A minibinder against a VRR-NUC domain protein

The target was a VRR-NUC domain-containing protein from Endozoicomonadaceae. Its binding site combined a broad patch of aromatic and aliphatic side chains with exposed backbone groups and charged residues.

Target sequence: MTVIKTKPRPKTARKKPTEYEDNELTAFMNWMRCRHPTRFVYLFHPPNGGHRNKVTGAKLKRMGVKRGVPDVFYMEGRGCYSGLVVEFKATPPKDSVVSKEQREWIDRLRAQRFRAVVCKGFEAIKKEFEWYLSLPDNRTIEERDRVY

Starting binder, a three-helix design of 70 residues: QALSREEQMEQVRALLRQLRRNGFDPNSFRYRFAENLLRYLERGMDPAAAQRAAFEEALEELEEEQRRRQ

Predicted complex (target, then binder):
Amino acid sequence: MTVIKTKPRPKTARKKPTEYEDNELTAFMNWMRCRHPTRFVYLFHPPNGGHRNKVTGAKLKRMGVKRGVPDVFYMEGRGCYSGLVVEFKATPPKDSVVSKEQREWIDRLRAQRFRAVVCKGFEAIKKEFEWYLSLPDNRTIEERDRVY
Amino acid sequence: QALSREEQMEQVRALLRQLRRNGFDPNSFRYRFAENLLRYLERGMDPAAAQRAAFEEALEELEEEQRRRQ
């Protein structure tokens, strides 16, 4: 099993909020990989801050890519939810402000029966995932909720 | 460290196999997401951009279908 490495940067008077977030989120991804290895296949985390002007097919996809996409997708439906999506922030007071674009994403996801939340810090996202995983399997519910 | 492109493609293929094995509707959000993501990765798109684009496209498809039904 490949462990996602966390390498803290040297401390300065002030780091960017994304650096604090990246460190804590990497720790969470490693925790999930170690504690729930069979569920890790459902877990996705696009890194923050990538440039949309990449050489390959980025132009073809730019129109569909918007700022504010949540940090973590867990693609297993449970309870009444189609999946769990988390906008991740560092532990306060290192947390950044939730942007308008991020709030709009959360609202759209909730309208589609996702559990969509903001989690501030490793302990918060861990608790949220533990709660979500405690919900009953909803494979049958998801099939009934398909609009076709 | 972020997953390599090949590692992410393997993760997505594993997700698709599980969805097929469990009989999920190919039109479901997570199925569309996985198919979109694999397509973008195969075309050479940056993995982070691919995940964001695949997620947004799948959501837009679902929202569009809901509008057509009303």

All structures and effects on binding came from computational prediction, so they are plausible estimates rather than measurements. Each variant was made from, and compared with, the current lead, initially the starting binder.

The first replacement, N22T, altered a helix 1 residue whose backbone hydrogen-bonded to target R139. Predicted binding was unchanged, and the lead was retained. Threonine made no steady contact, and binder F24 left target E142, suggesting that neither lost interaction mattered much.

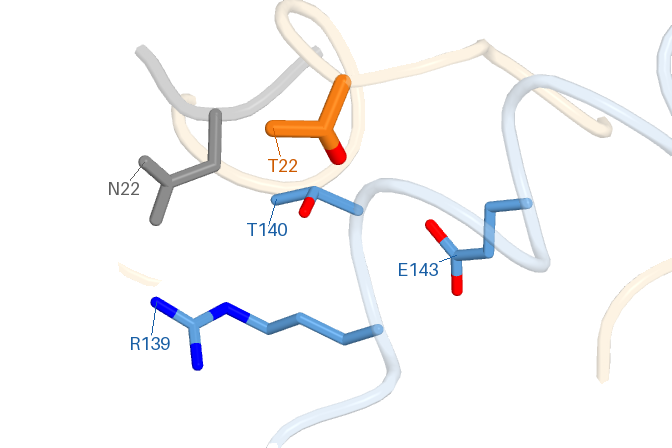
N22T near target R139, T140 and E143, with the old side chain gray, the new one orange and target residues blue. Only one of the repeated predictions is pictured each time, with dashes for its possible hydrogen bonds; some don't hold up in repeat predictions, and the text doesn't count them.

A48K+E56D+L59T changed helix 3. A48 had rested on target P47, E56 had hydrogen-bonded to the backbone of target V65 and K66, and L59 had lain against target W105, R108, L109 and Q112. The variant scored far below the lead and could not be placed reliably. The shorter aspartate and threonine may have fallen short of their partners, but no replacement was isolated.

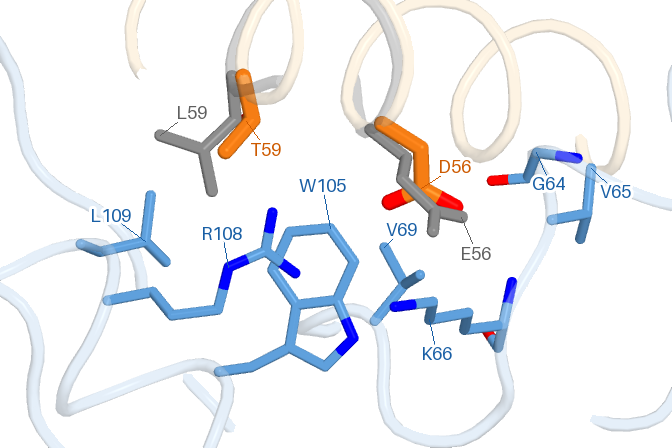
E56D and L59T overlaid on the lead's pose, near target V65, K66, W105 and L109.

R69N replaced an arginine near the binder's C terminus that grazed target V147 and Y148. The variant scored level with the lead. Asparagine found no lasting partner, so those marginal contacts appeared dispensable.

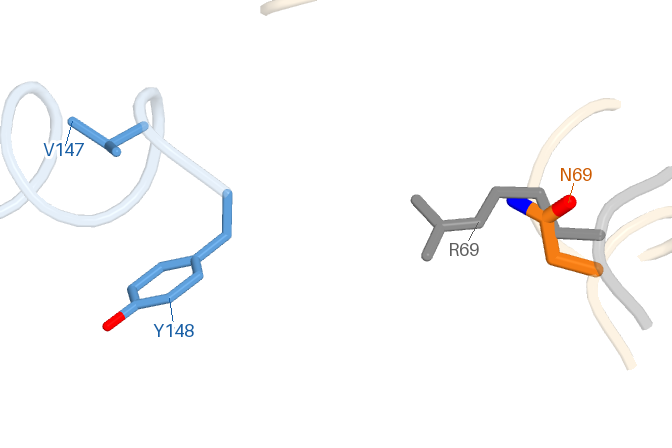
R69N beside target V147 and Y148.

Q1H changed the binder's first residue, which had no stable contact with the target. Predicted binding stayed about the same. Histidine made none either, as might be expected of a free terminus.

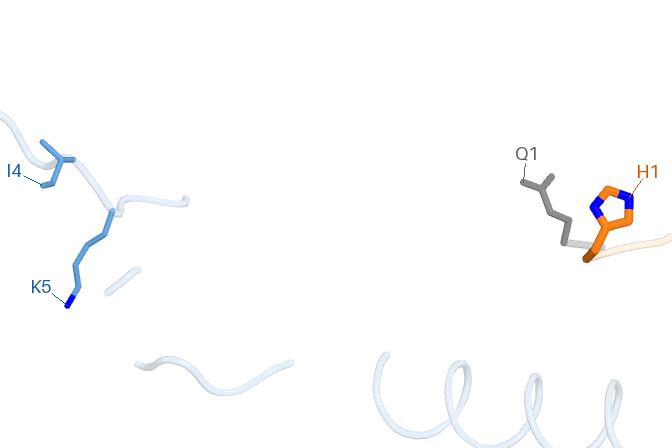
Q1H near target I4 and K5.

In helix 1, L15R replaced a leucine lying against target Y42 and F44. It was predicted to weaken binding greatly, and no dependable pose emerged. A charged group probably could not be accommodated where leucine had covered the aromatic rings.

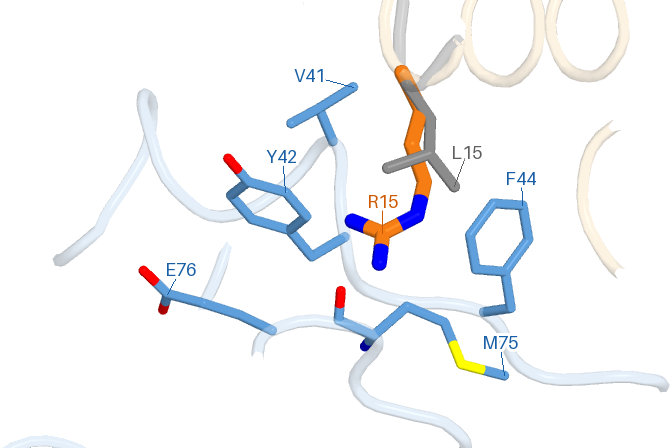
L15R overlaid on the lead's pose, near target Y42, F44 and M75.

R69Q returned to the arginine that brushed target V147 and Y148. Predicted binding was unchanged. Glutamine held no steady contact, and binder F24 and F55 lost touch with target E142 and V85, respectively, apparently at little cost.

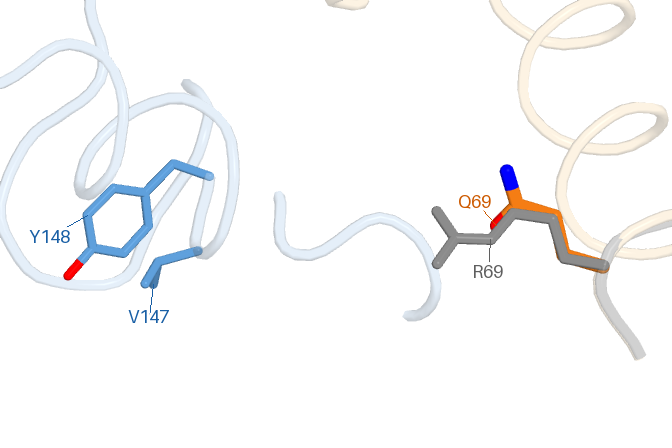
R69Q beside target V147 and Y148.

Q11E altered a helix 1 glutamine that hydrogen-bonded to the backbone of target F40, V41 and L43 and lay against target F44. The variant was a far poorer predicted binder, with no reliable pose. Glutamine's amide can donate hydrogen bonds to backbone carbonyls. Glutamate, though similar in shape, cannot, and its charge would probably be left without a partner.

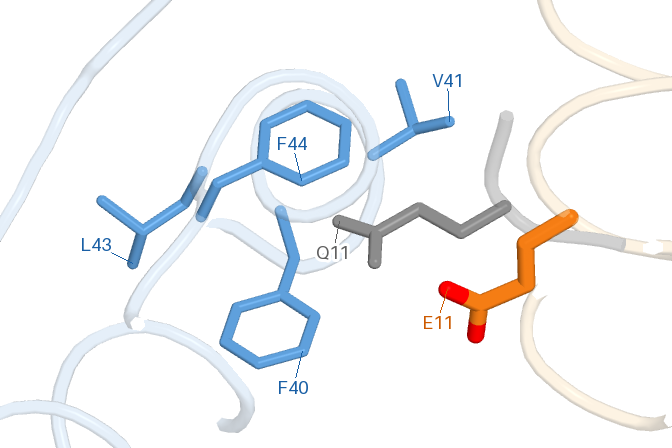
Q11E with target F40, V41, L43 and F44.

N27E+F29Y+E63L combined changes to a loop residue without steady contacts, a helix 2 phenylalanine against target M75 and F114, and a helix 3 glutamate salt-bridged to target R108. Predicted binding was reduced, and the pose became uncertain. The lost charge pair or a hydroxyl on a nonpolar surface could have been responsible, but the effects were not separable.

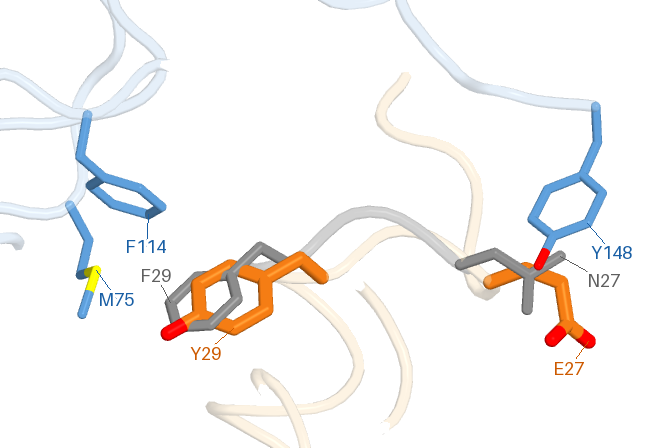
F29Y and N27E overlaid on the lead's pose, near target M75, F114 and Y148.

A14L enlarged a helix 1 alanine that only just reached target V41. The variant scored about the same as the lead. Leucine settled against V41 and the pose shifted, which may have offset any benefit of the added contact.

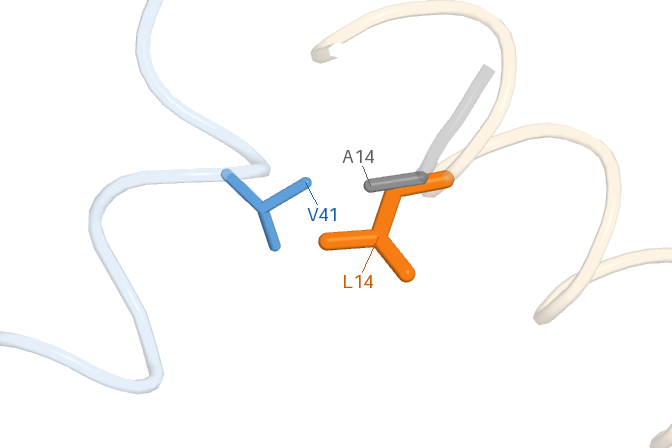
A14L beside target V41.

In L15R+F29W+E65Q, the original leucine had contacted target Y42 and F44, the phenylalanine had met target M75 and F114, and the glutamate had skimmed target Y148. The variant scored far below the lead and lacked a trustworthy pose. L15R alone had behaved likewise, so little could be inferred about its companions.

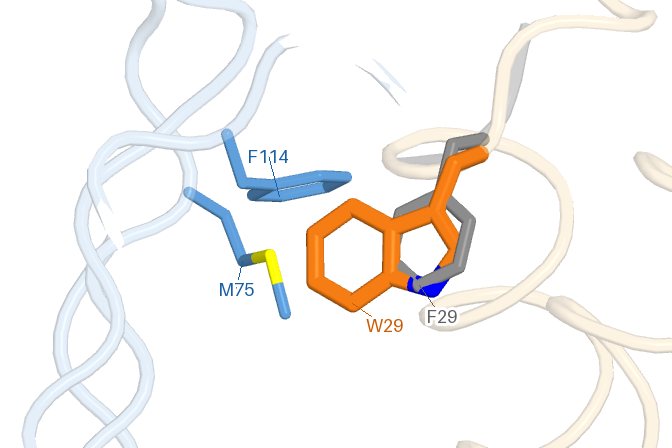
F29W overlaid on the lead's pose, near target M75 and F114.

Q18I replaced a helix 1 glutamine that hydrogen-bonded to target Y42. Predicted binding was greatly improved, and this variant displaced the starting binder as the current lead. Isoleucine nestled against target V41, while binder E60 gained a salt bridge to target K66 and binder F24 lost contact with target E142. The surface around V41 probably suited a branched hydrocarbon better than an amide, whose hydrogen bond must compete with water.

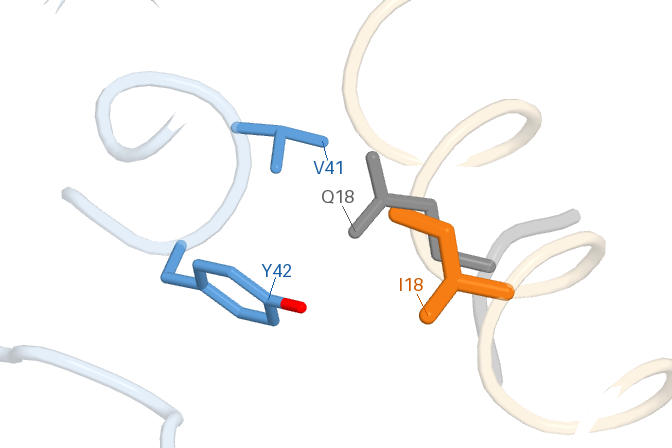
Q18I beside target V41 and Y42.

V12I added a carbon to a helix 1 valine in light contact with target F44. The variant was a poorer predicted binder. Isoleucine engaged F44 more fully and binder E63 gained contact with target Q112, so the contacts did not explain the decline.

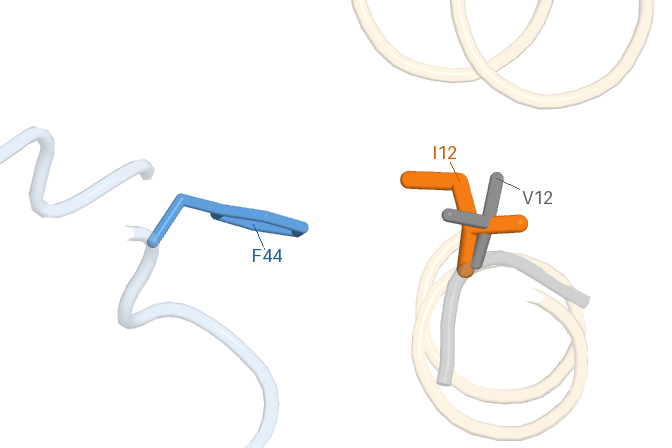
V12I beside target F44.

A48T changed the helix 3 alanine seated against target P46 and P47. Predicted binding was sharply reduced, and the binder's placement became unreliable. The prolines probably left room for little more than a methyl group, which would also fit the earlier variant containing A48K.

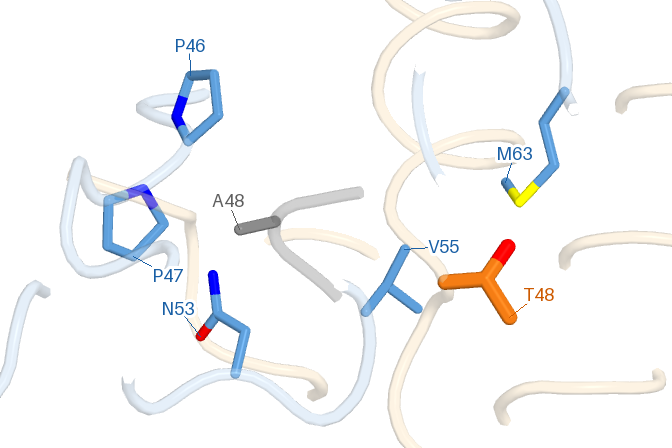
A48T overlaid on the lead's pose, near target P46, P47 and M63.

A2Y+S28N+L59R altered a loop alanine that grazed target P47, a loop serine with no regular partner, and the leucine against target W105, R108, L109 and Q112. It scored far below the lead, without a credible pose. Arginine may have been repelled by target R108 and ill suited to its nonpolar neighbours, although the loop replacements could have contributed.

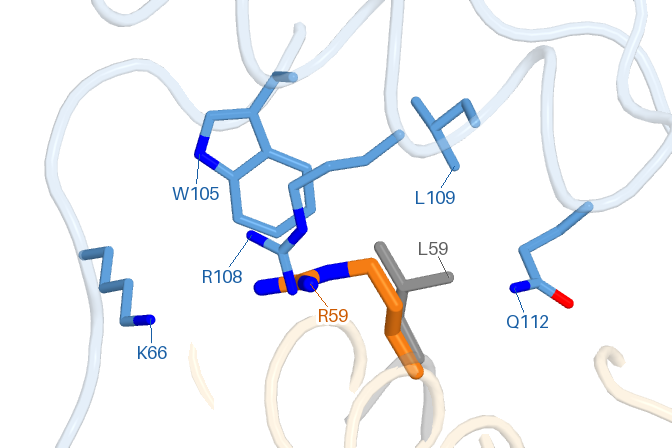
L59R overlaid on the lead's pose, near target W105, R108, L109 and Q112.

A53E introduced a charge where a helix 3 alanine had brushed target V65. Predicted binding was unchanged. Glutamate merely skimmed target G64 and presumably remained largely in water.

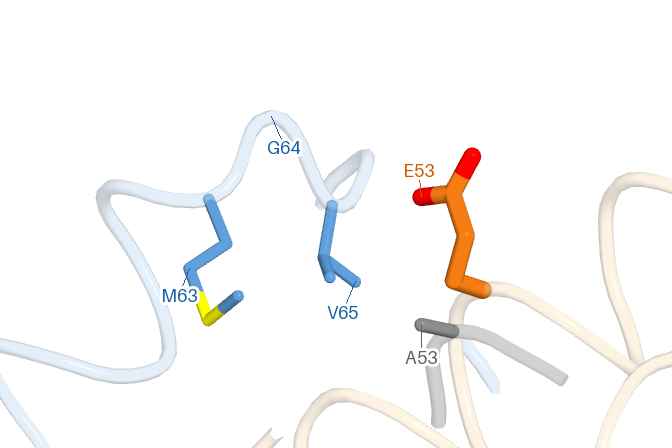
A53E near target M63, G64 and V65.

A49E+L59M+E65Y lay entirely in helix 3. A49 had lightly touched target L60 and V65, L59 had covered target W105, R108, L109 and Q112, and E65 had no steady contact in this lead. The combination was predicted to strengthen binding and became the current lead. E49 grazed target M63, M59 kept leucine's partners, and Y65 remained unengaged. Flexible, nonpolar methionine may have fitted its patch better, but the gain could be assigned only to the set.

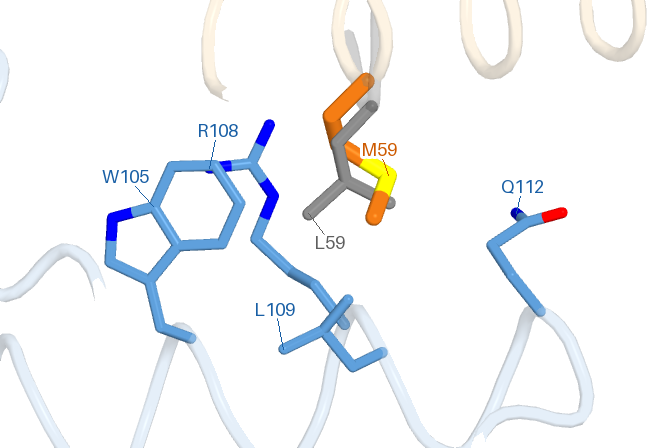
L59M among target W105, R108, L109 and Q112.

N22R changed a helix 1 asparagine that by then had no persistent target contact. The variant scored level with the lead and was not kept. Arginine formed a salt bridge to target E142 while binder R30 lost its own, and binder R52 lost a hydrogen bond to target N48. The new charge pair seemed simply to substitute for the old.

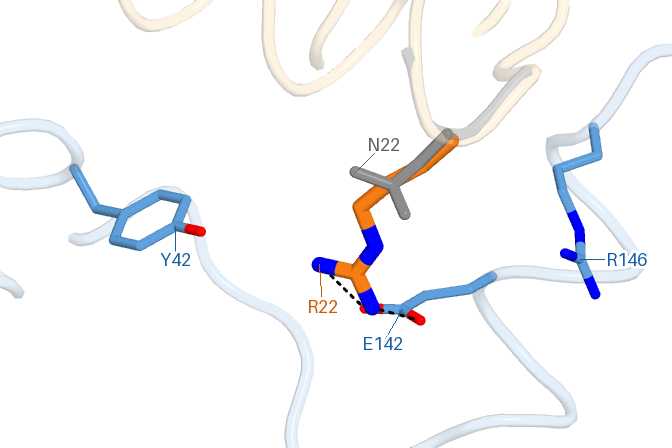
N22R near target Y42, E142 and R146.

V12L replaced the helix 1 valine, which in this lead rested on target F44. Predicted binding was greatly reduced. Leucine still met F44, but binder R52 lost its hydrogen bond to target N48, and binder F55 parted from target M75 and V85. Together with V12I, this suggested that extra bulk here disturbed the seating of the wider interface.

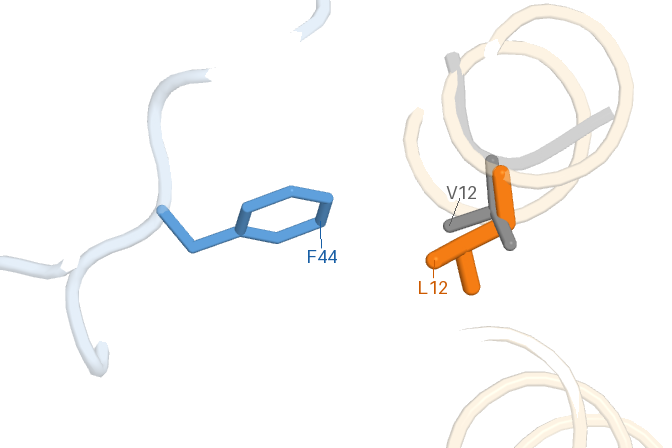
V12L beside target F44.

The best design carried Q18I+A49E+L59M+E65Y. It was a far better predicted binder than the starting design, and its interface was modelled with confidence.

Final sequence: QALSREEQMEQVRALLRILRRNGFDPNSFRYRFAENLLRYLERGMDPAEAQRAAFEEAMEELEEYQRRRQ

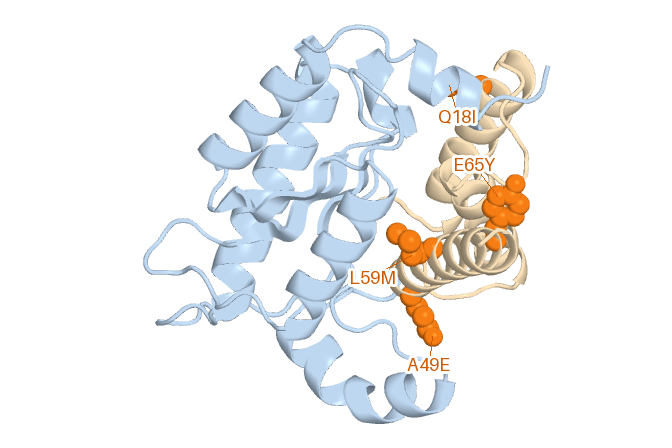
The final complex, with the target pale blue, the binder pale orange and side chains that differ from the start as orange spheres.

The predictions favored a broad nonpolar face on the binder. V12, L15 and I18 covered target V41, Y42 and F44, and isoleucine at position 18 gave the clearest gain. Binder F29, F33 and F55 supplied aromatic contacts around target M75, although none was tested alone. Leucine or methionine at binder position 59 suited the patch around target W105 and L109. Among the binder's polar residues, the predictions favored a hydrogen-bond donor at position 11, while Q51, R52 and E56 also engaged the target backbone.

The changes to avoid, by these predictions, were charge at binder positions 11 and 15 and side chains larger than valine at 12 or alanine at 48. Polar residues at 59 were also suspect, though seen only in combinations. Replacements near the binder's termini, or at its positions 14, 22 and 53, made little predicted difference, even when they added a contact.